Nanobody substitutions against a Bacteroidota class I SAM-dependent methyltransferase

The site posed the problem of covering an oily stretch of beta strands while accommodating the charged and polar loops beside it. The target was a class I SAM-dependent methyltransferase from Bacteroidota, possibly a single domain of it, and the binder was a nanobody. All structures and binding effects were computed with a model, and none was measured.

Target sequence: MDFVIIDGNHRFEPTIRYFNKMKPNLHEYSVVVFDDIHWSKEMEQAWAAIKNDDSVTLTIDLFFIGLVFFRKEQKEKQHFIVQFK

Starting nanobody: QVQLQESGGGLVQAGGSLRLSCAASGRTSSILLVGWFRQAPGKEREFVATVVWDIGFTVYADFVKGRFTLSRDNAKNMVYLQMNSLKPEDTAVYYCGAITYGGRRANDGGFDYWGQGTQVTVSS

Predicted complex (target, then binder):
């Protein structure tokens, strides 16, 4: 699975559940896209949990969209916020 | 580690089209995103569009409203911005930038590498 979009109903539990269901089908070059990661405090909590997942090596926060990467080239987990200014 | 070079800018009349190119070289396997930004004189740099390198997923700024199309050719390490229905307010220097694995995450919104820019001028 090279790429999947998770549009998880703006709720914490379904968002995390869908992510966990998809993880066995992902590889280190897969990209997961989460929609509306700052829509609510609940979605911000989901985004925080995703950033802390052991399999996640890099995230990019595009405000309305979160990008998640699993590449193993780096030792440190990295999280970036893109500012559109 | 990554070098970016824009081309394709120029002078065009309102309603016209231009196609900008961004050529990537160096450690291109490390690229995660390539995006286009623009900056008019006296204005802040402004997001236009970005593509997720490996999967082709695109995000556009609201002002684009379907006038611009971003595409990529990973075999040639190229990203293209097709700009249609150009307006005088689209006049700016257009920059391509990249986010890479292992690159510096500067205060420039996470983009670590930038091209030198290509001027687009839209006359009324």
């Amino acid at each position: 699975m090279d790429f999947v979009i998770i549009d998880g109903n703006h709720r914490f539990e379904p968002t995390i559940r869908y992510f966990n269901k998809m993880k066995p089908n992902l590889h280190e070059y897969s990209v997961v896209v989460f929609d509306d990661i700052h829509w609510s405090k609940e979605m911000e909590q989901a985004w925080a949990a995703i950033k802390n997942d052991d399999s996640v090596t890099l995230t990019i926060d595009l405000f309305f969209i979160g990008l998640v990467f699993f590449r193993k080239e780096q030792k440190e987990k990295q999280h970036f916020i893109v500012q559109f200014k | 580690q990554v070098q970016l070079q824009e081309s394709g800018g120029g002078l065009v009349q309102a309603g016209g089209s231009l196609r900008l190119s961004c050529a990537a070289s160096g450690r291109t396997s490390s690229i995660l995103l390539v995006g286009w930004f623009r900056q008019a004189p006296g204005k802040e740099r402004e997001f236009v569009a970005t593509v997720v390198w490996d999967i082709g997923f695109t995000v556009y700024a609201d002002f684009v409203k379907g006038r611009f199309t971003l595409s990529r050719d990973n075999a040639k390490n190229m990203v293209y911005l097709q700009m249609n229905s150009l307006k005088p307010e689209d006049t700016a220097v257009y920059y391509c930038g990249a986010i890479t694995y292992g690159g510096r995450r500067a205060n420039d919104g996470g983009f670590d590498y930038w091209g030198q820019g290509t001027q687009v001028t839209v006359s009324s």

Numbering ran sequentially along each chain, without an antibody scheme. Every substitution was in the nanobody, and each mutant was built from the running best, initially the starting design, and compared with it.

The first mutant had lysine in place of Ile55, which lay against target Phe3 and Val31, and tryptophan in place of Phe111, which rested on target Val82. The pair was predicted to hurt binding. Both replacements kept those contacts, and Lys55 added a hydrogen bond to the backbone of target Tyr29, but the nanobody's Ser29 lost its backbone hydrogen bond to target Arg71. Bringing a charge near oily side chains may have been costly.

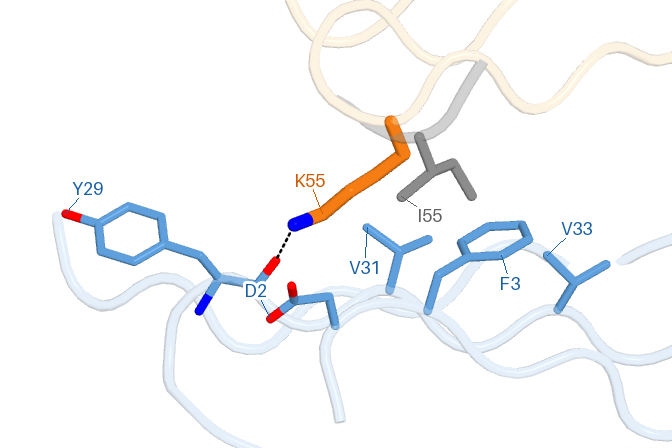
Lysine in place of Ile55 near target Phe3, Tyr29 and Val31, with the old side chain gray, the new one orange and target residues blue. In every panel, a dashed line is a polar contact in that particular model; only those that persist from model to model count as bonds in the text.

In CDR1, phenylalanine went in place of Leu32, which touched target Leu58, Phe69 and Arg71, and alanine in place of Leu33, which touched target Ile60, Leu62 and Leu67. Relative to the running best, the predicted interaction was far weaker. The model could not place the nanobody reliably. Enlarging one leucine while shrinking its neighbor may have spoiled the fit to the strands.

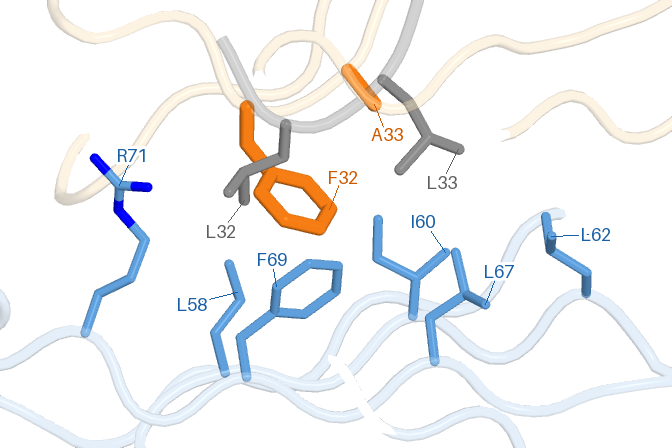
Phenylalanine in place of Leu32 and alanine in place of Leu33, near target Leu58, Ile60, Leu62 and Phe69.

The next mutant carried aspartate in place of Ser30, methionine in place of Ile55 and isoleucine in place of Arg105. The old residues had respectively grazed target Arg71, met target Phe3 and Val31, and leaned on target Phe80. This variant was expected to lose much of its affinity. No dependable binding arrangement emerged, so contacts could not explain the loss.

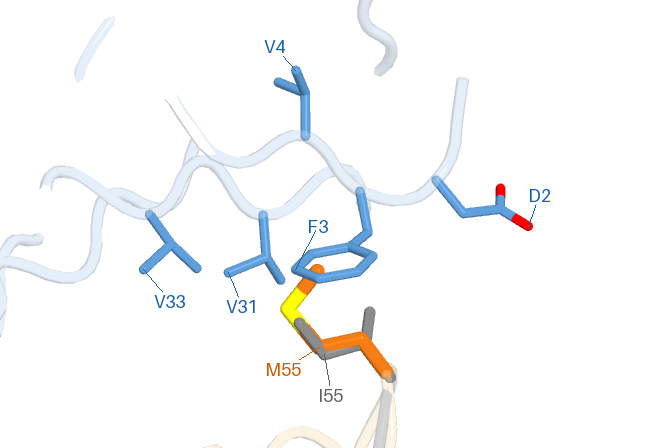
Methionine in place of Ile55, overlaid on the earlier pose near target Phe3, Val31 and Val33.

Glutamate in place of Leu32 came with valine in place of Gly110 and tyrosine in place of Phe111. The leucine had adjoined target Leu58, Phe69 and Arg71, the glycine had brushed target Ile81, and the phenylalanine had covered target Val82. The set hurt predicted binding, and the nanobody shifted. Glu32 formed a salt bridge with target Arg71 but left Leu58, Val110 reached target Phe80, and Tyr111 held no consistent contact. The new ion pair apparently did not repay the lost nonpolar contact.

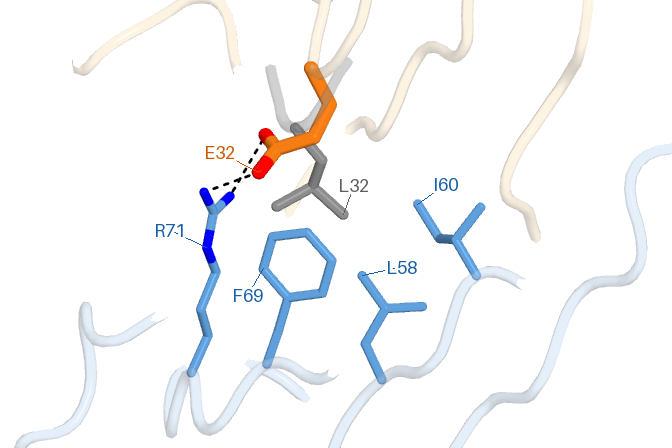
Glutamate in place of Leu32, with target Leu58, Phe69 and Arg71.

Another mutant combined asparagine in place of Phe57, glutamate in place of Tyr101 and threonine in place of Gly110, a residue just touching target Ile81. Phe57 had covered target Phe3, Val33 and Ile65, while Tyr101 lay along target Leu58, Phe69, Arg71 and Gln74 and hydrogen-bonded to Thr57 and the Arg71 backbone. The modelled interaction was weaker than the running best's. In a shifted pose, Asn57 retained only target Phe3, and Glu101 sat near the like charge of target Glu73. Lost packing and repulsion probably both contributed.

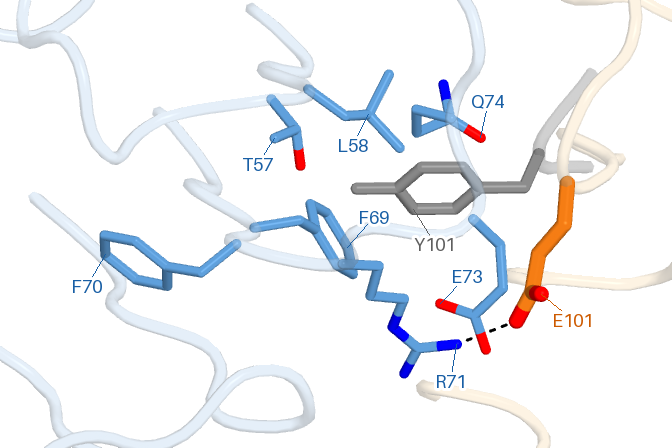
Glutamate in place of Tyr101, with target Thr57, Leu58, Arg71 and Glu73.

Serine in place of Asp54 removed a salt bridge to target Arg71, and tyrosine in place of Gly109 added bulk where the glycine had skimmed target Ile81, Val82 and Gln83. The variant was predicted to gain affinity and became the running best. Neither new side chain made much contact, but the nanobody's Thr50 and Val59 now met target Leu62, and its Phe47 met target Val82. The gain may have come from closer seating overall, and the salt bridge seemed dispensable.

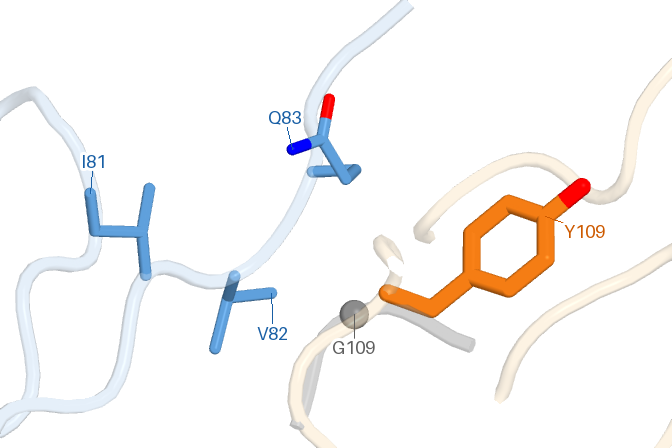
Tyrosine in place of Gly109, with target Ile81, Val82 and Gln83.

With Ser54 and Tyr109 carried forward, glycine went in place of Leu32, then against target Leu58 and Phe69, and proline in place of Val59, against target Leu62 and Ile65. These substitutions badly hurt predicted binding, leaving the nanobody's position uncertain. Glycine offered no side chain to bury, and proline may have distorted the CDR2 backbone.

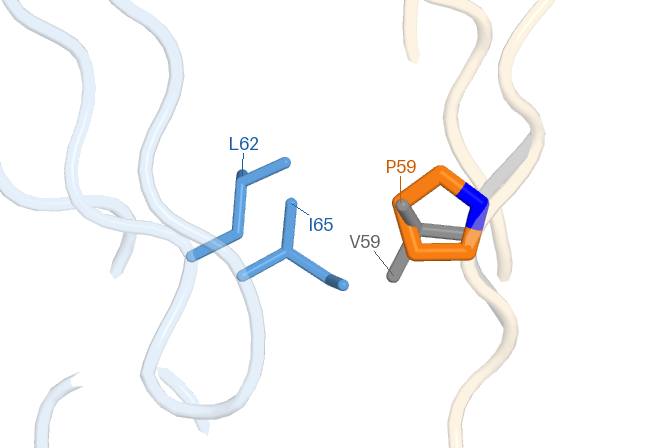
Proline in place of Val59, overlaid on the earlier pose near target Leu62 and Ile65.

A CDR2 mutant had leucine in place of Ile55, methionine in place of Phe57 and threonine in place of Val59. Together the originals had covered target Phe3, Ile5, Val31, Val33, Leu62 and Ile65. Against the running best, the computed interaction was much weaker. The nanobody bound in a different orientation, with Leu55 on target Ile60 and Val82, Met57 on target Leu58, Ile60 and Phe69, and Thr59 hydrogen-bonded to target Arg71. Side-chain shape therefore seemed to matter here as well as oiliness.

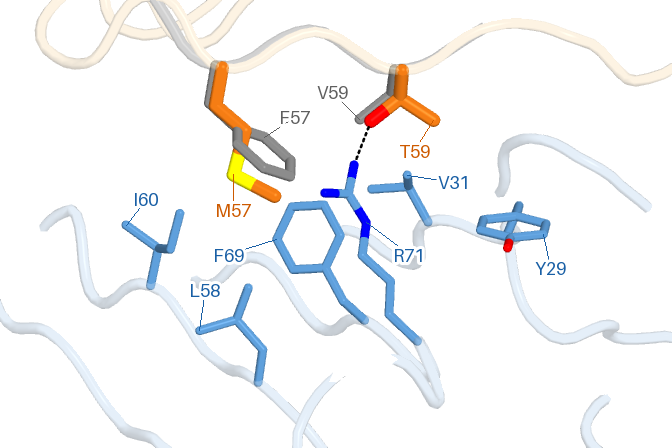
Methionine in place of Phe57 and threonine in place of Val59 near target Val31, Ile60 and Arg71, with the old binder overlaid on the new pose.

Alanine in place of Ser30, at the fringe of target Arg71, was paired with arginine in place of Thr50, which sat against target Leu62. This variant was expected to lose a great deal of affinity, and no credible complex emerged. A long, charged side chain was plausibly hard to house beside that leucine, although it was not tested alone.

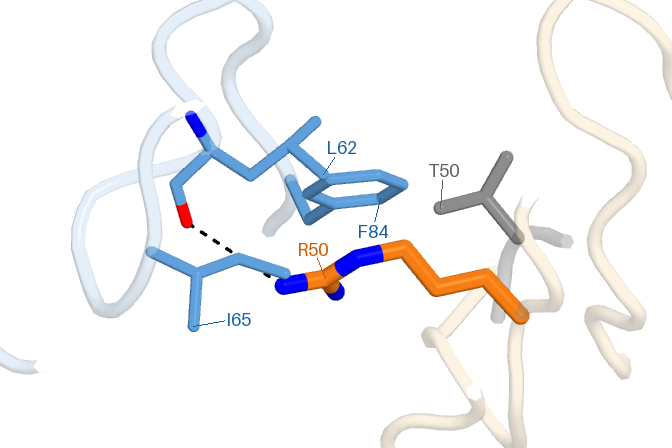
Arginine in place of Thr50, with target Leu62, Ile65 and Phe84.

Next came methionine in place of Ile31, which grazed target Arg71, and leucine in place of Tyr101, which in this design lay against target Arg71 and Glu73. The pair left predicted binding about unchanged and was not adopted. Met31 made no lasting contact, while Leu101 kept both of the tyrosine's partners. A sizeable uncharged side chain apparently sufficed at this stage.

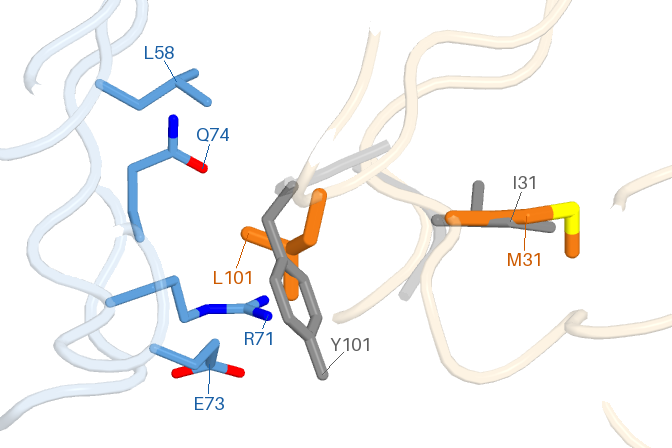
Leucine in place of Tyr101 and methionine in place of Ile31, with target Leu58, Arg71 and Glu73.

Alanine went in place of Ser29, which had a backbone hydrogen bond with target Arg71, and lysine in place of Leu32, the partner of target Leu58 and Phe69. Compared with the running best, the predicted interaction was far weaker. The model settled on no trustworthy placement. Lysine would have brought a positive charge onto an oily patch beside target Arg71, a likely penalty.

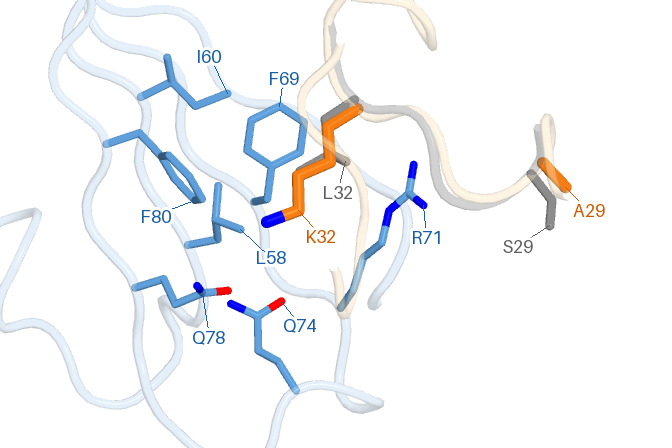
Lysine in place of Leu32 and alanine in place of Ser29, overlaid on the earlier pose near target Leu58, Phe69 and Arg71.

A further mutant had threonine in place of Leu32, asparagine in place of Arg105 and threonine in place of Tyr109. The old residues had respectively met target Leu58 and Phe69, leaned on target Phe80, and skimmed target Ile81 through Gln83. It was expected to keep roughly the affinity of the running best, which stayed in place. Thr32 still touched target Phe69, Asn105 had no stable partner, and Thr109 remained peripheral. A compact, uncharged, branched residue seemed adequate at position 32.

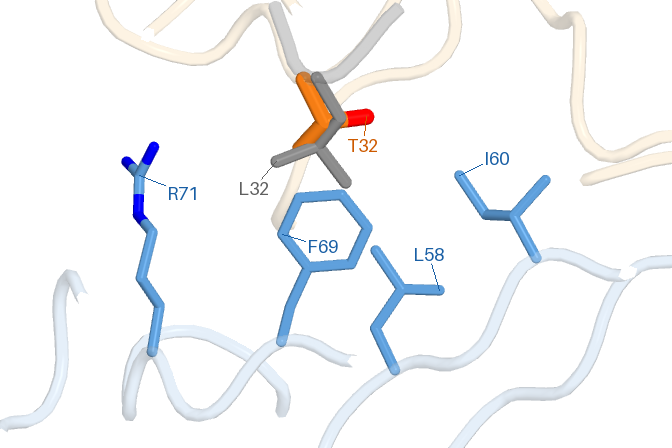
Threonine in place of Leu32, with target Leu58, Ile60 and Phe69.

Phenylalanine in place of Leu32, over target Leu58 and Phe69, was then paired with tyrosine in place of Asp108, which had only brushed target Ile81 and Gln83. The combination severely hurt predicted binding and gave no reliable structure. Both mutants containing Phe32 had fared this way, suggesting too little room for a ring, though each carried another substitution.

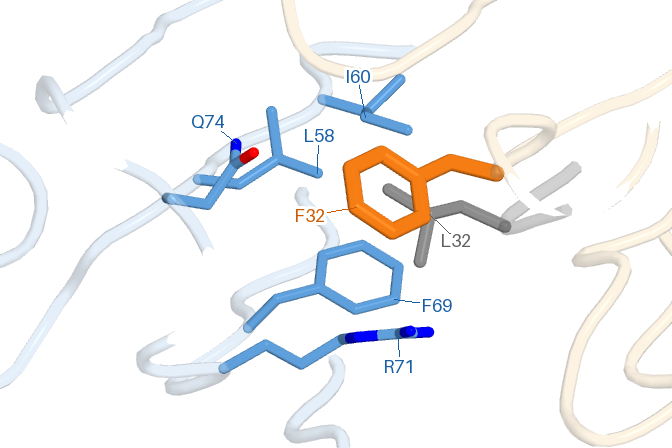
Phenylalanine in place of Leu32, with target Leu58, Phe69 and Arg71.

The following mutant had valine in place of Ile55, proline in place of Arg104 and asparagine in place of Asp112. Ile55 had touched target Phe3 and Val31, Arg104 had no regular partner, and Asp112 had grazed target Phe80. Relative to the running best, the modelled interaction was stronger, and all three substitutions were carried forward. Val55 kept only target Phe3, while Asn112 and the nanobody's Ala106 settled against target Phe80. Backbone hydrogen bonds appeared from the nanobody's Gly102 to target Gln78 and from Tyr109 to target Gln83. Pro104, itself hardly in contact, may have stiffened CDR3 favorably, but no substitution was isolated.

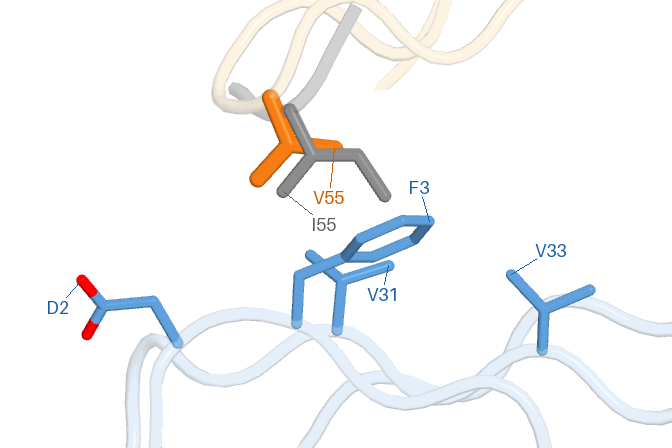
Valine in place of Ile55, with target Phe3, Val31 and Val33.

Glycine in place of Phe57 was combined with serine in place of Tyr101. Phe57 had covered target Phe3 and Val33, and Tyr101 had lain along target Leu58, Arg71, Glu73 and Gln74, hydrogen-bonding to Thr57 and the Arg71 backbone. The variant was predicted to lose affinity heavily. The nanobody moved, Gly57 scarcely reached target Phe3, and Ser101 held no contact. Both replacements were probably too small to fill the vacated space.

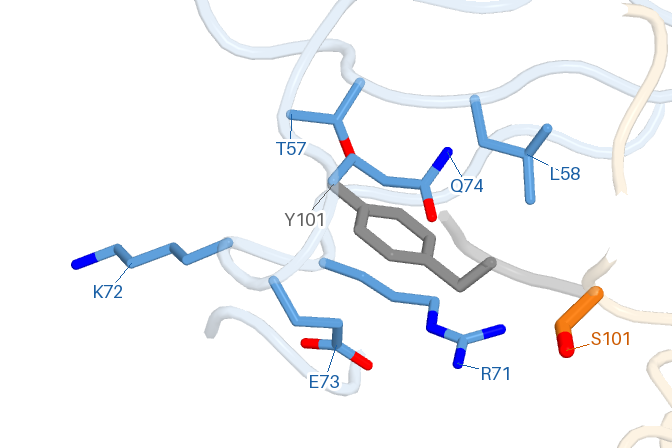
Serine in place of Tyr101, with target Thr57, Leu58, Arg71 and Glu73.

Proline in place of Leu33, which rested on target Ile60, came with isoleucine in place of Phe57, over target Phe3 and Val33, and aspartate in place of Tyr101, beside target Arg71 and Glu73. Together they greatly hurt predicted binding, and the complex could not be modelled with confidence. Backbone strain, loss of the rings and repulsion from target Glu73 were all possible causes.

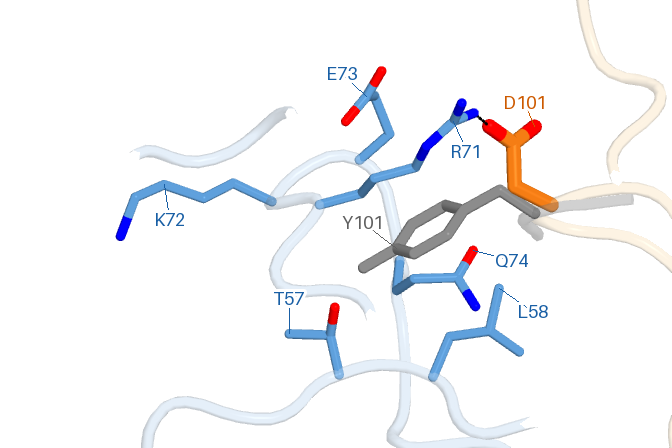
Aspartate in place of Tyr101, with target Thr57, Arg71, Glu73 and Gln74.

Tyrosine went in place of Phe57, over target Phe3 and Val33, and leucine in place of Tyr109, which touched target Gln83 and paired with its backbone. The predicted interaction was neither clearly stronger nor weaker than that of the running best, which was retained. Tyr57 kept its partners and added target Ile65, and Leu109 kept the backbone bond, though CDR3 lost its hydrogen bonds to target Gln78. Preserving the ring at position 57 probably preserved the fit.

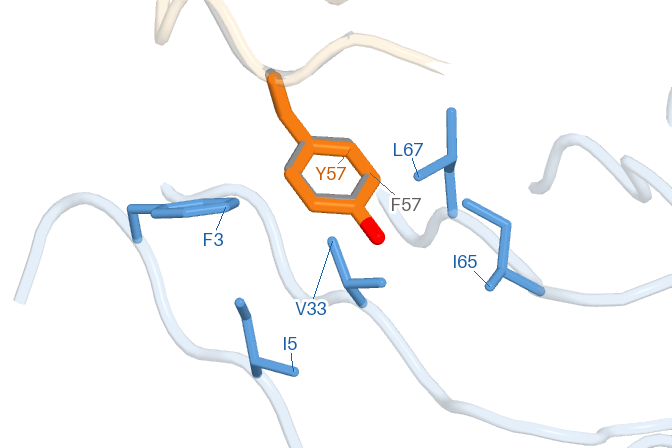
Tyrosine in place of Phe57, with target Phe3, Val33 and Ile65.

Arginine in place of Tyr101, the residue reaching from target Thr57 and Leu58 to the Arg71 loop, was paired with leucine in place of Tyr109, next to target Gln83. This variant was expected to lose affinity. Arg101 formed a salt bridge with target Glu73 but approached the like charge of target Arg71 and lacked the tyrosine's hydrogen bonds. Leu109 lost its backbone bond. Since Leu109 had been tolerated in the previous mutant, arginine was the likelier cause.

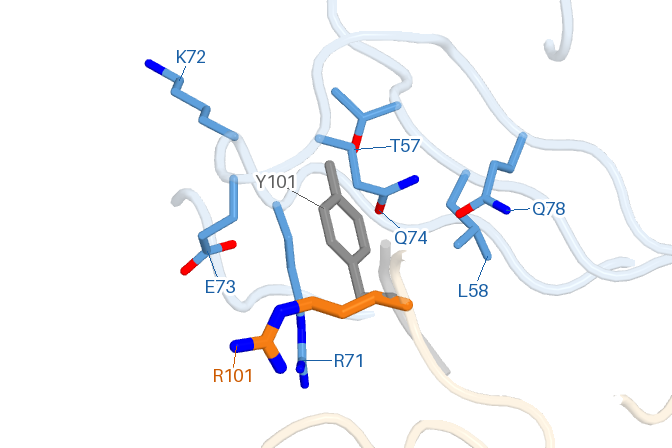
Arginine in place of Tyr101, with target Thr57, Arg71 and Glu73.

Methionine in place of Phe57, methionine in place of Pro104 and aspartate in place of Phe111 were tried together. The originals had respectively covered target Phe3 and Val33, brushed target Gln78 and Phe80, and rested on target Val82. The set sharply hurt predicted binding, with no dependable placement. Removing both rings and putting a charge beside a valine plausibly undermined the nonpolar interface.

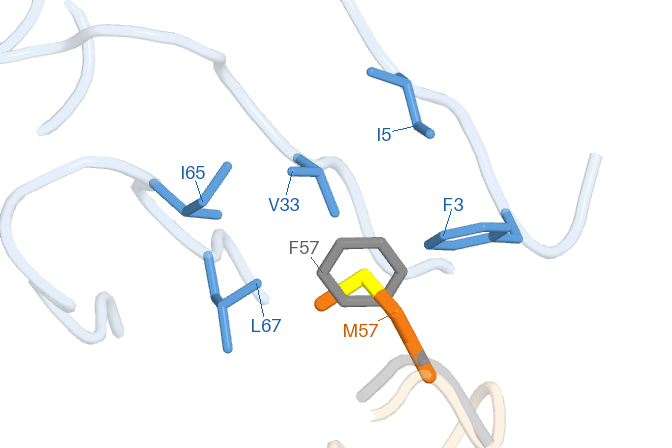
Methionine in place of Phe57, overlaid on the earlier pose near target Phe3, Val33 and Ile65.

The best design overall carried Ser54, Val55, Pro104, Tyr109 and Asn112. It was predicted to bind far better than the start, although its modelled interface was only moderately confident.

Final nanobody: QVQLQESGGGLVQAGGSLRLSCAASGRTSSILLVGWFRQAPGKEREFVATVVWSVGFTVYADFVKGRFTLSRDNAKNMVYLQMNSLKPEDTAVYYCGAITYGGPRANDYGFNYWGQGTQVTVSS

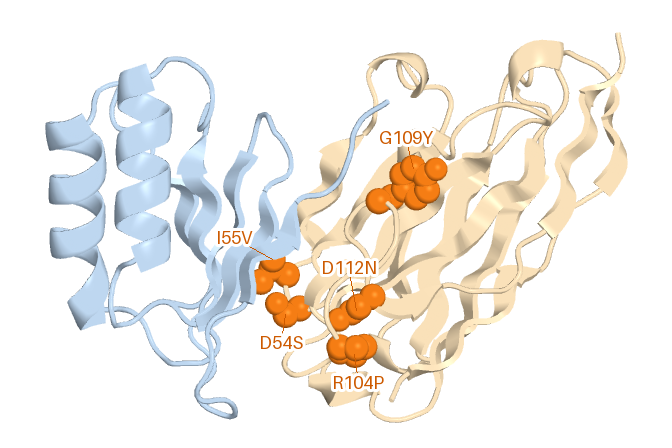
The final complex, with the target pale blue, the nanobody pale orange and side chains differing from the start as orange spheres.

The predictions favored an uncharged, closely fitted cover over the target's strands. At nanobody position 32, facing target Leu58 and Phe69, that meant leucine or the compact threonine, with Leu33 alongside on target Ile60. In CDR2 it meant an aromatic ring at 57 over target Phe3 and Val33, valine or isoleucine at 55, and Thr50 and Val52 against target Leu62, Leu67 and Phe69.

In CDR3, the predictions favored a large uncharged residue at 101 beside target Arg71 and Glu73, with tyrosine supplying hydrogen bonds and leucine tolerated in an earlier background. They also favored keeping Phe111 on target Val82, neutral residues against target Phe80, and backbone hydrogen bonds to target Gln78 and Gln83. The features to avoid were charges at 32, 50, 55, 101 or 111, glycine or phenylalanine at 32, proline at 33 or 59, and loss of the ring at 57, though all were inferred from combined substitutions. No mutant that added a salt bridge at the target's polar rim improved predicted binding.